The target, a MerR-family DNA-binding transcriptional regulator: MPEFKINRVYYSISEVSKLTGVEPYVLRYWETEFEQLKPSKNKAGNRIYTNRDIKIIMMIKRLLRDEGYTIEGAKKVLRNYNPDEDPTDITIEDGKVKLSKISDPELRQDLIEIKKILELILSKL

The starting binder, a 120-residue nanobody: QVQLQESGGGLVQPGGSLRLSCAASGSTSSNNIMGWYRQTPGNQRELVATIIIGIPTNYADSLKGRFTISRENAENTVYLQMNSLKPEDTAIYYCKYTQEVNADSGIDYWGQGTQVTVSS

Structure prediction before any mutation:
Amino acid sequence: MPEFKINRVYYSISEVSKLTGVEPYVLRYWETEFEQLKPSKNKAGNRIYTNRDIKIIMMIKRLLRDEGYTIEGAKKVLRNYNPDEDPTDITIEDGKVKLSKISDPELRQDLIEIKKILELILSKL
Amino acid sequence: QVQLQESGGGLVQPGGSLRLSCAASGSTSSNNIMGWYRQTPGNQRELVATIIIGIPTNYADSLKGRFTISRENAENTVYLQMNSLKPEDTAIYYCKYTQEVNADSGIDYWGQGTQVTVSS
């Protein structure tokens, strides 16, 4: 059965923990160390995460747990990471976050070309 | 409540070594952060090192290579090995234990501090 994709705008820390496999106290610690991980807080002081925040968390997790970076090394890598320009999609399978990339070279090339055309039009206005 | 028992401070000559220890007892949990901070008069406490199971250790940049934080397996006892001590390392060293209260908050416990004095 294909998983139904839900357009969730905001997540609690408990939801993010369940989805990413990163414990809440680790997520709170990363917030103190990585300036790019700054989730909003509601009036009760509870964190509100976005899909952008989840991409950052998954990058931190990969760097620290899978690729053996130090905290300092991961900070340097993150300085050059823009999750808004990352083509990776966030999907949920079996209660876990899955990251996927746009892998169709023809589609990617078409999108780049469309962007170039729009930029040219804007420059002539 | 969590209680922290620190030991290992003292007077040492420049170039010497000390090993600090901190044991957490009481209502502890496995989901904790432990670490060492230090404070000189008139200044804020500064990070020395933190340790979390499964996460790389974190050190203040200026202290990397001289100080090593470690944990005795999965115990709530951490150590700070301090080598090549300099007079600038003279401070009160505090153990910190952070425990989860709920998913969005933790509580910090601080030890009473142990004095480290580096002088000839």

The target's site was largely helical. It offered nonpolar surface at Tyr25, Val26, Tyr29, Trp30, Leu64 and Ile71, and positive charge at Arg28 and Arg47. The nanobody's CDR1 and CDR2 loops met the former, and CDR3 met the arginines. Numbering is sequential along each chain, with no antibody scheme. All structures and binding effects here, however plausible, were computed rather than measured.

## Round 1: position 33

With the starting design as the baseline, p.Ile33Pro lowered predicted affinity. Ile33 in CDR1 had rested against target Tyr25 and Tyr29. Proline may have covered these rings poorly or strained the backbone, but the variant could not be placed reliably.

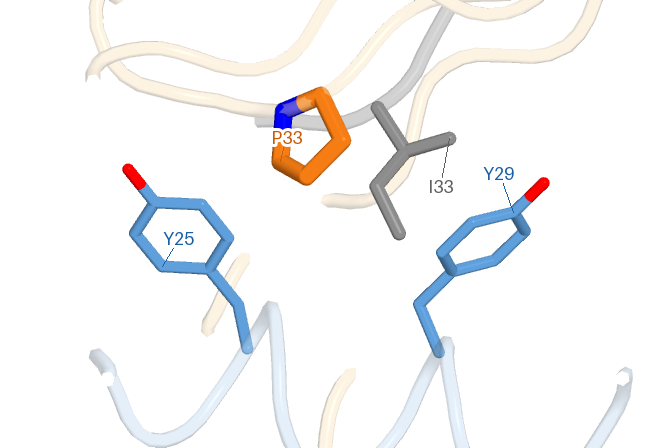
The p.Ile33Pro substitution, with the old side chain gray, the new one orange, and target Tyr25 and Tyr29 blue. Dashes in these pictures mark polar contacts in a single prediction; the discussion ignores those that don't recur across predictions.

## Round 2: position 58

Grafting p.Asn58Ile onto the starting design loosened its modelled grip. Asn58 in CDR2 had hydrogen-bonded to target Tyr29 and Glu33 while touching Ile71. An isoleucine side chain cannot make those bonds, a likely cause, although its own contacts were uncertain.

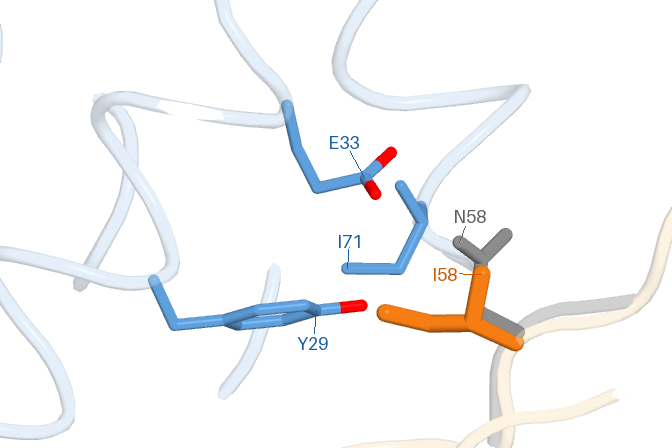
The p.Asn58Ile variant overlaid on the earlier pose, with target Tyr29, Glu33 and Ile71.

## Round 3: positions 54 and 102

For p.Gly54Val with p.Asn102Ser, binding was expected to be weaker than the starting design's. Gly54 in CDR2 had grazed target Arg65, and Asn102 in CDR3 had made a backbone hydrogen bond to target Arg28. Either substitution might have reshaped its loop; no dependable complex emerged.

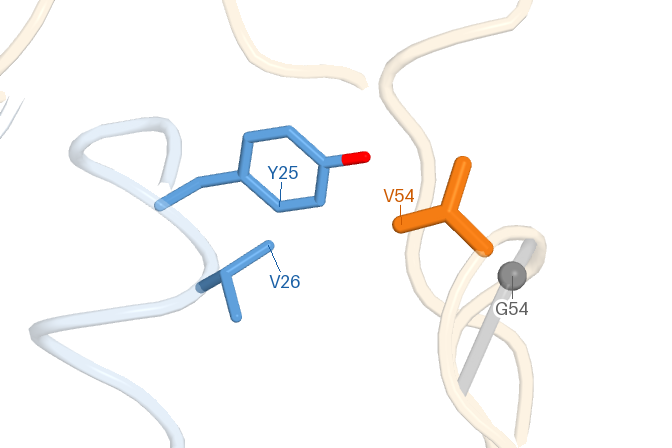
The p.Gly54Val substitution with target Tyr25 and Val26.

## Round 4: positions 33 and 104

Against the same baseline, p.Ile33Lys with p.Asp104Asn lowered predicted affinity. Lysine put a charge where isoleucine had met the target's tyrosines, while asparagine removed the charge behind a CDR3 salt bridge to target Arg47. The new geometry was uncertain, and neither effect was isolated.

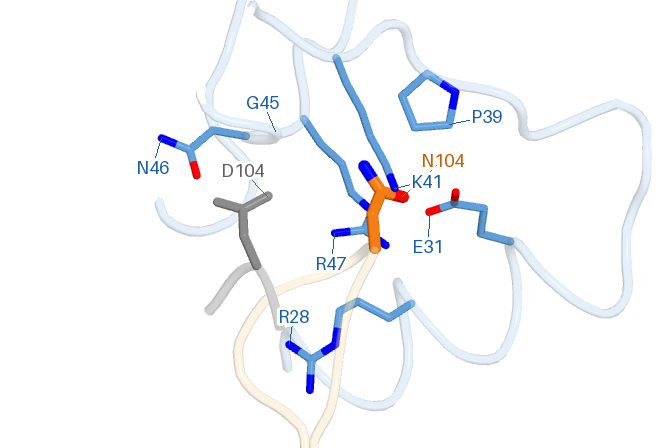
The p.Asp104Asn substitution overlaid on the earlier pose, with target residues including Arg28, Asn46 and Arg47.

## Round 5: positions 55 and 106

Adding p.Ile55Val and p.Gly106Asp improved the starting design's modelled grip. In CDR3, Gly106 had only brushed target Arg28, whereas Asp106 formed a salt bridge with it, and binder Glu100 now also lay against that arginine. In CDR2, the smaller Val55 kept contact with target Val26 but lost Trp30; binder Ile33 also lost target Tyr25. The charge pairing plausibly outweighed these losses. Both substitutions were carried forward.

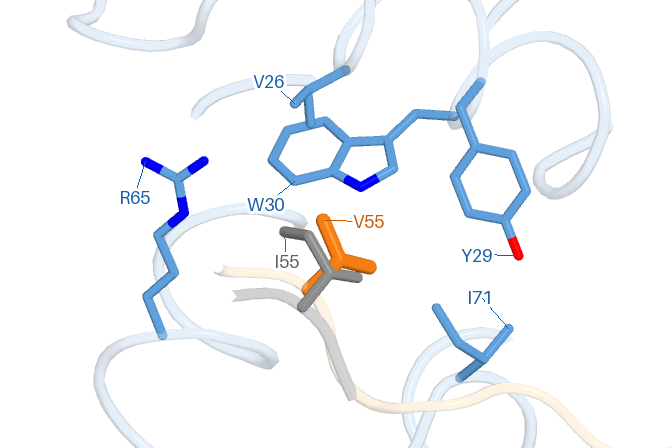
The p.Ile55Val substitution with target residues including Val26, Tyr29 and Trp30.

## Round 6: positions 30 and 102

With p.Ser30Asn and p.Asn102Ala, expected binding was far weaker than that of the best design so far. Ser30 in CDR1 had scarcely reached target Tyr25, and Asn102 had bonded to target Arg28 through backbone atoms that alanine also has. These contacts did not explain the loss, and the new ones were unresolved.

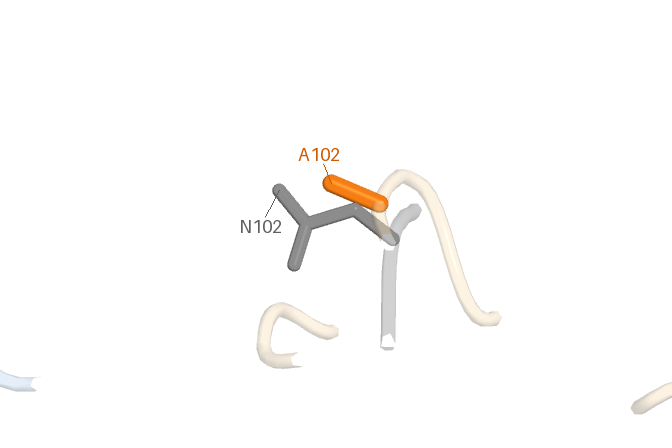
The p.Asn102Ala substitution, with no target residue near enough to draw.

## Round 7: positions 102 and 104

Relative to the best design so far, p.Asn102Gly with p.Asp104Tyr sharply lowered predicted affinity. Asp104 had touched target Asn46 and held Arg47 through hydrogen bonds and a salt bridge. Tyrosine may have crowded that spot, or glycine slackened the loop beside target Arg28, but no reliable model distinguished these possibilities.

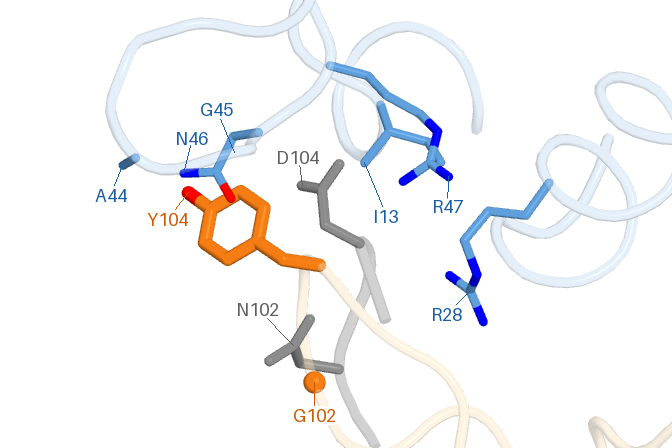
The p.Asp104Tyr and p.Asn102Gly substitutions overlaid on the earlier pose, near target Arg28, Asn46 and Arg47.

## Round 8: positions 30, 57 and 108

Grafting p.Ser30Asn, p.Thr57Val and p.Asp108Glu onto the best design so far improved its computed grip. Before and after, binder position 30 grazed target Tyr25, position 57 grazed target Ile71, and position 108 made no lasting contact, leaving the gain unexplained. All three were kept. Tolerance of Asn30 here suggested that Ala102 had been the liability in round 6.

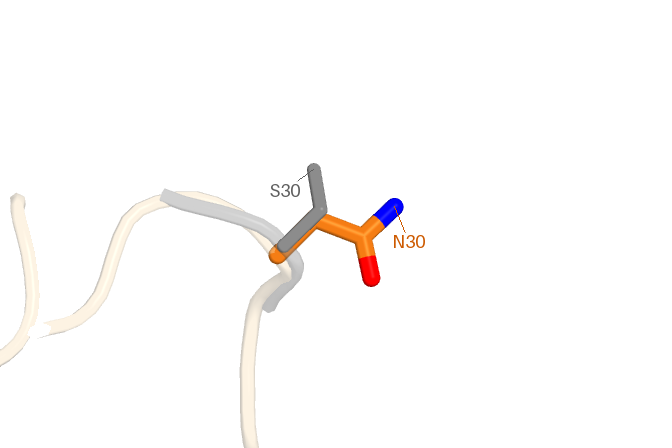
The p.Ser30Asn substitution, with no target residue within drawing range.

## Round 9: positions 32 and 100

For p.Asn32Trp with p.Glu100Thr, predicted binding was far weaker than for the best design so far. Glu100 in CDR3 had formed a salt bridge with target Arg28 and a hydrogen bond to the Tyr25 backbone; threonine lacks its reach and charge. Tryptophan added bulk where Asn32 in CDR1 had just reached target Tyr25. Either could have mattered, and the variant's placement remained uncertain.

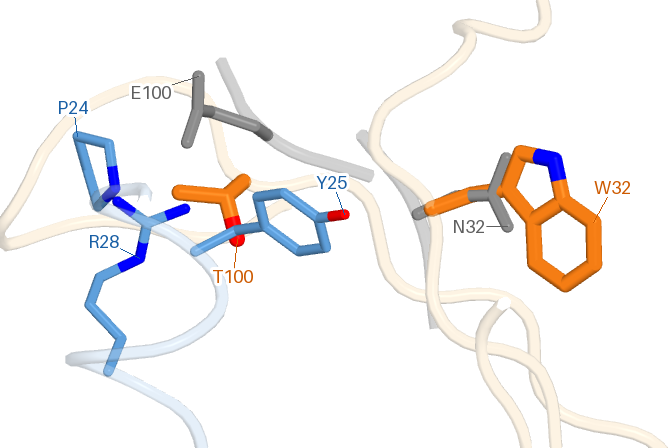
The p.Glu100Thr and p.Asn32Trp substitutions overlaid on the earlier pose, with target Pro24, Tyr25 and Arg28.

## Round 10: position 106

Against the best design so far, p.Asp106Gly greatly lowered predicted affinity. This reversion removed a carboxylate paired with target Arg28 and left no dependable complex. Made alone, it showed the value of Asp106, probably through that salt bridge.

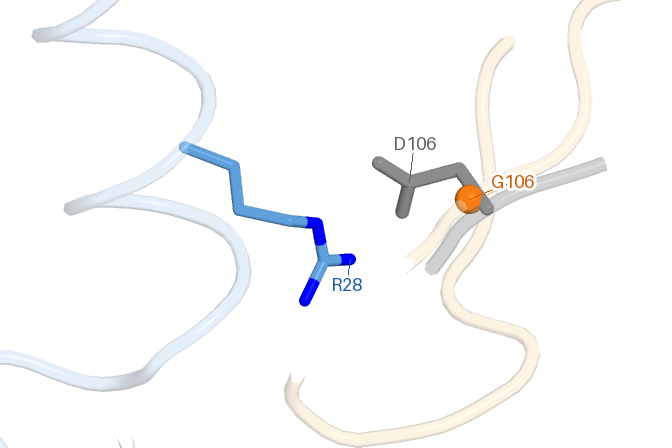
The p.Asp106Gly substitution with target Arg28.

## Round 11: position 52

Introducing p.Ile52Leu improved the modelled grip of the best design so far. Both isomers lay in CDR2 against target Tyr25 and Tyr29. Leucine's different branching may have fitted the rings better, though the unchanged partners offered no proof. It was retained.

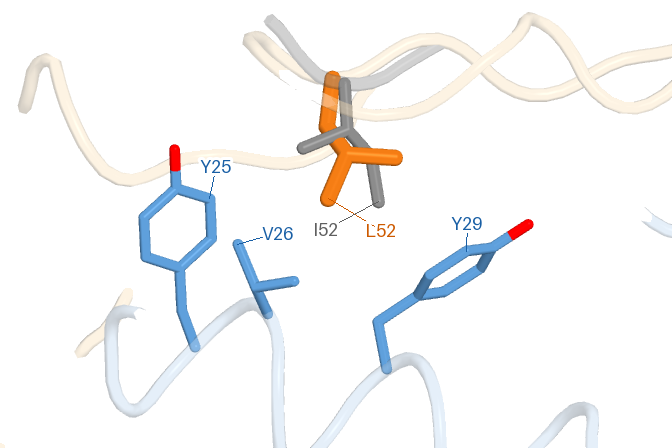
The p.Ile52Leu substitution with target Tyr25, Val26 and Tyr29.

## Round 12: positions 30 and 55

With p.Asn30Leu and p.Val55Trp, expected binding was stronger than that of the best design so far. Val55 had by then rested only on target Tyr29, whereas Trp55 spread across target Val22, Val26, Trp30, Lys61, Leu64 and Arg65. Leu30 made no lasting contact, and binder Leu52 lost target Tyr25. The indole's broad nonpolar contact was the likelier source of the gain, though it was not tested alone. Both substitutions were kept.

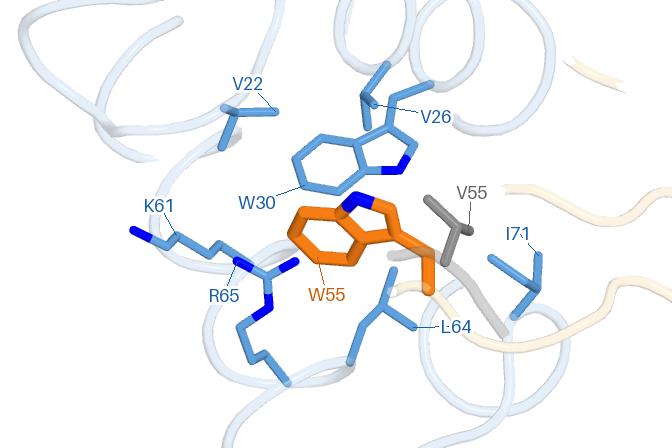
The p.Val55Trp substitution among target Val22, Val26, Trp30, Lys61, Leu64, Arg65 and Ile71.

## Round 13: position 31

Compared with the best design so far, p.Asn31Lys kept predicted affinity near baseline. This CDR1 lysine preserved contact with target Tyr25 and added a salt bridge to Glu23, whose benefit may have been offset by the cost of shedding water. It was not adopted.

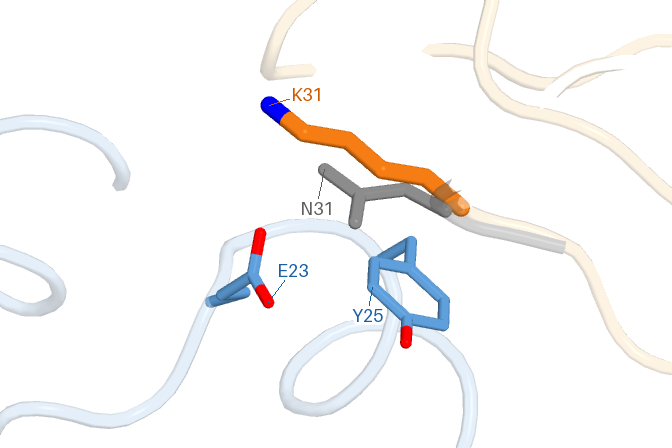
The p.Asn31Lys substitution with target Glu23 and Tyr25.

## Round 14: positions 31, 50 and 52

Grafting p.Asn31Asp, p.Thr50Ile and p.Leu52Phe onto the best design so far greatly loosened its modelled grip. All three positions kept their partners among target Tyr25, Val26 and Tyr29. Binder Trp55 gained a hydrogen bond to target Glu23, while binder Ala103 lost target Pro24. These shifts hardly explained the drop; crowding in CDR2, or repulsion between Asp31 and target Glu23, may have contributed.

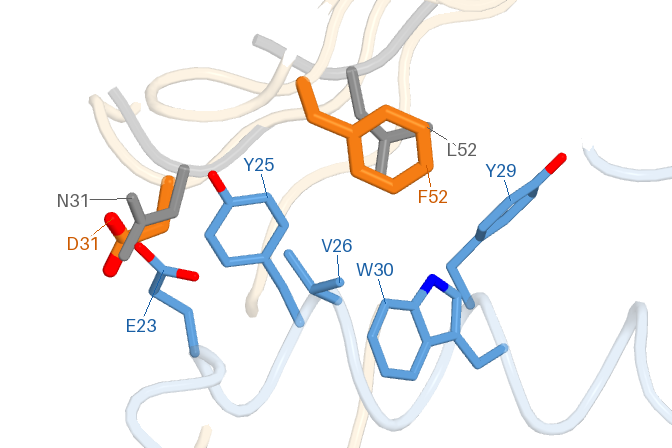
The p.Leu52Phe and p.Asn31Asp substitutions with target Glu23, Tyr25, Val26, Tyr29 and Trp30.

## Round 15: positions 57, 104 and 106

For p.Val57Thr, p.Asp104Ser and p.Asp106Glu together, expected binding was roughly on par with the best design so far. Thr57 still grazed target Ile71, and Glu106 preserved the salt bridge to target Arg28. Ser104 kept only a backbone hydrogen bond to target Arg47, suggesting that the salt bridge there was dispensable in this combination. None was adopted.

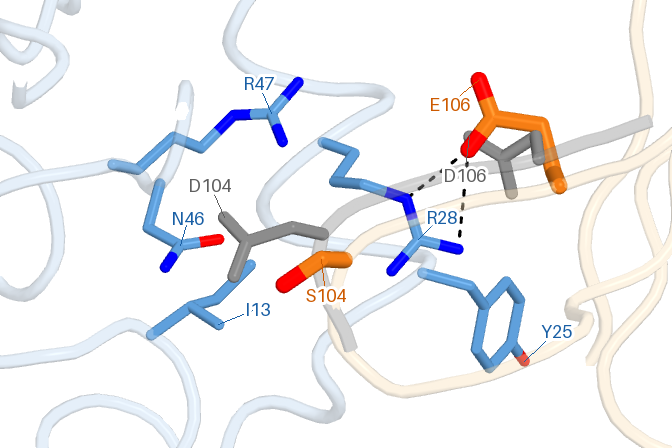
The p.Asp104Ser and p.Asp106Glu substitutions with target residues including Arg28, Asn46 and Arg47.

## Round 16: positions 33, 54 and 105

With the best design so far as the baseline, p.Ile33Arg, p.Gly54Ala and p.Ser105Gly sharply lowered predicted affinity. Ile33 had covered target Tyr25 and Tyr29, the Gly54 backbone had hydrogen-bonded to target Arg65, and Ser105 had brushed target Arg28. Lost nonpolar contact or altered loop shape could have been responsible, but the variant had no trustworthy placement.

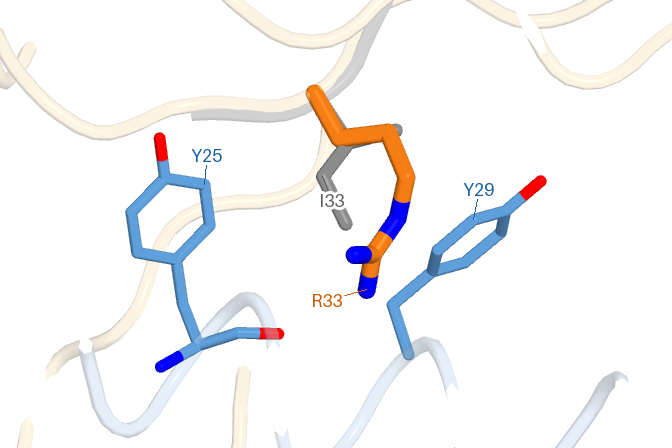
The p.Ile33Arg substitution overlaid on the earlier pose, with target Tyr25 and Tyr29.

## The final design

The best design overall came from round 12 and was predicted to bind far better than the start. It carried p.Ser30Leu, p.Ile52Leu, p.Ile55Trp, p.Thr57Val, p.Gly106Asp and p.Asp108Glu.

Its sequence: QVQLQESGGGLVQPGGSLRLSCAASGSTSLNNIMGWYRQTPGNQRELVATILIGWPVNYADSLKGRFTISRENAENTVYLQMNSLKPEDTAIYYCKYTQEVNADSDIEYWGQGTQVTVSS

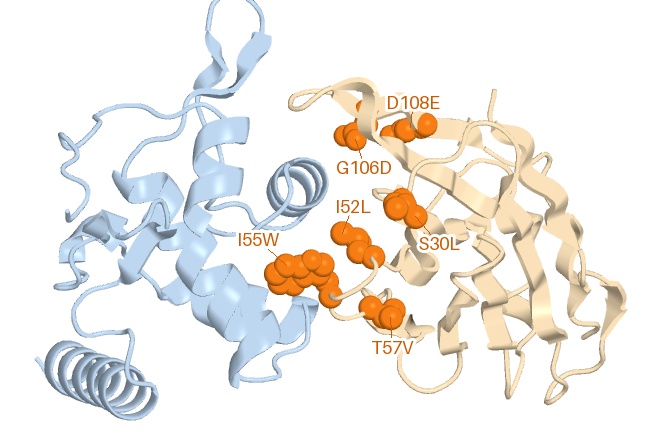
The final complex, with the target pale blue, the binder pale orange, and side chains that differ from the start as orange spheres.

The predictions favored nonpolar cover for the target's helices: binder Ile33 against the two tyrosines, Leu52 against target Val26 and Tyr29, and a large aromatic, Trp55, against the patch around target Trp30 and Leu64. They also favored hydrogen bonding from binder Asn58 and acidic side chains at binder positions 100 and 106, paired with target Arg28. Salt bridges from binder positions 31 and 104 appeared to matter less.

They disfavored proline at binder position 33, isoleucine at 58 and loss of the acid at 106. On evidence from combined substitutions only, they also argued against positive charge at 33, aromatic bulk at 32, 52 or 104, and replacing Gly54, Glu100 or Asn102.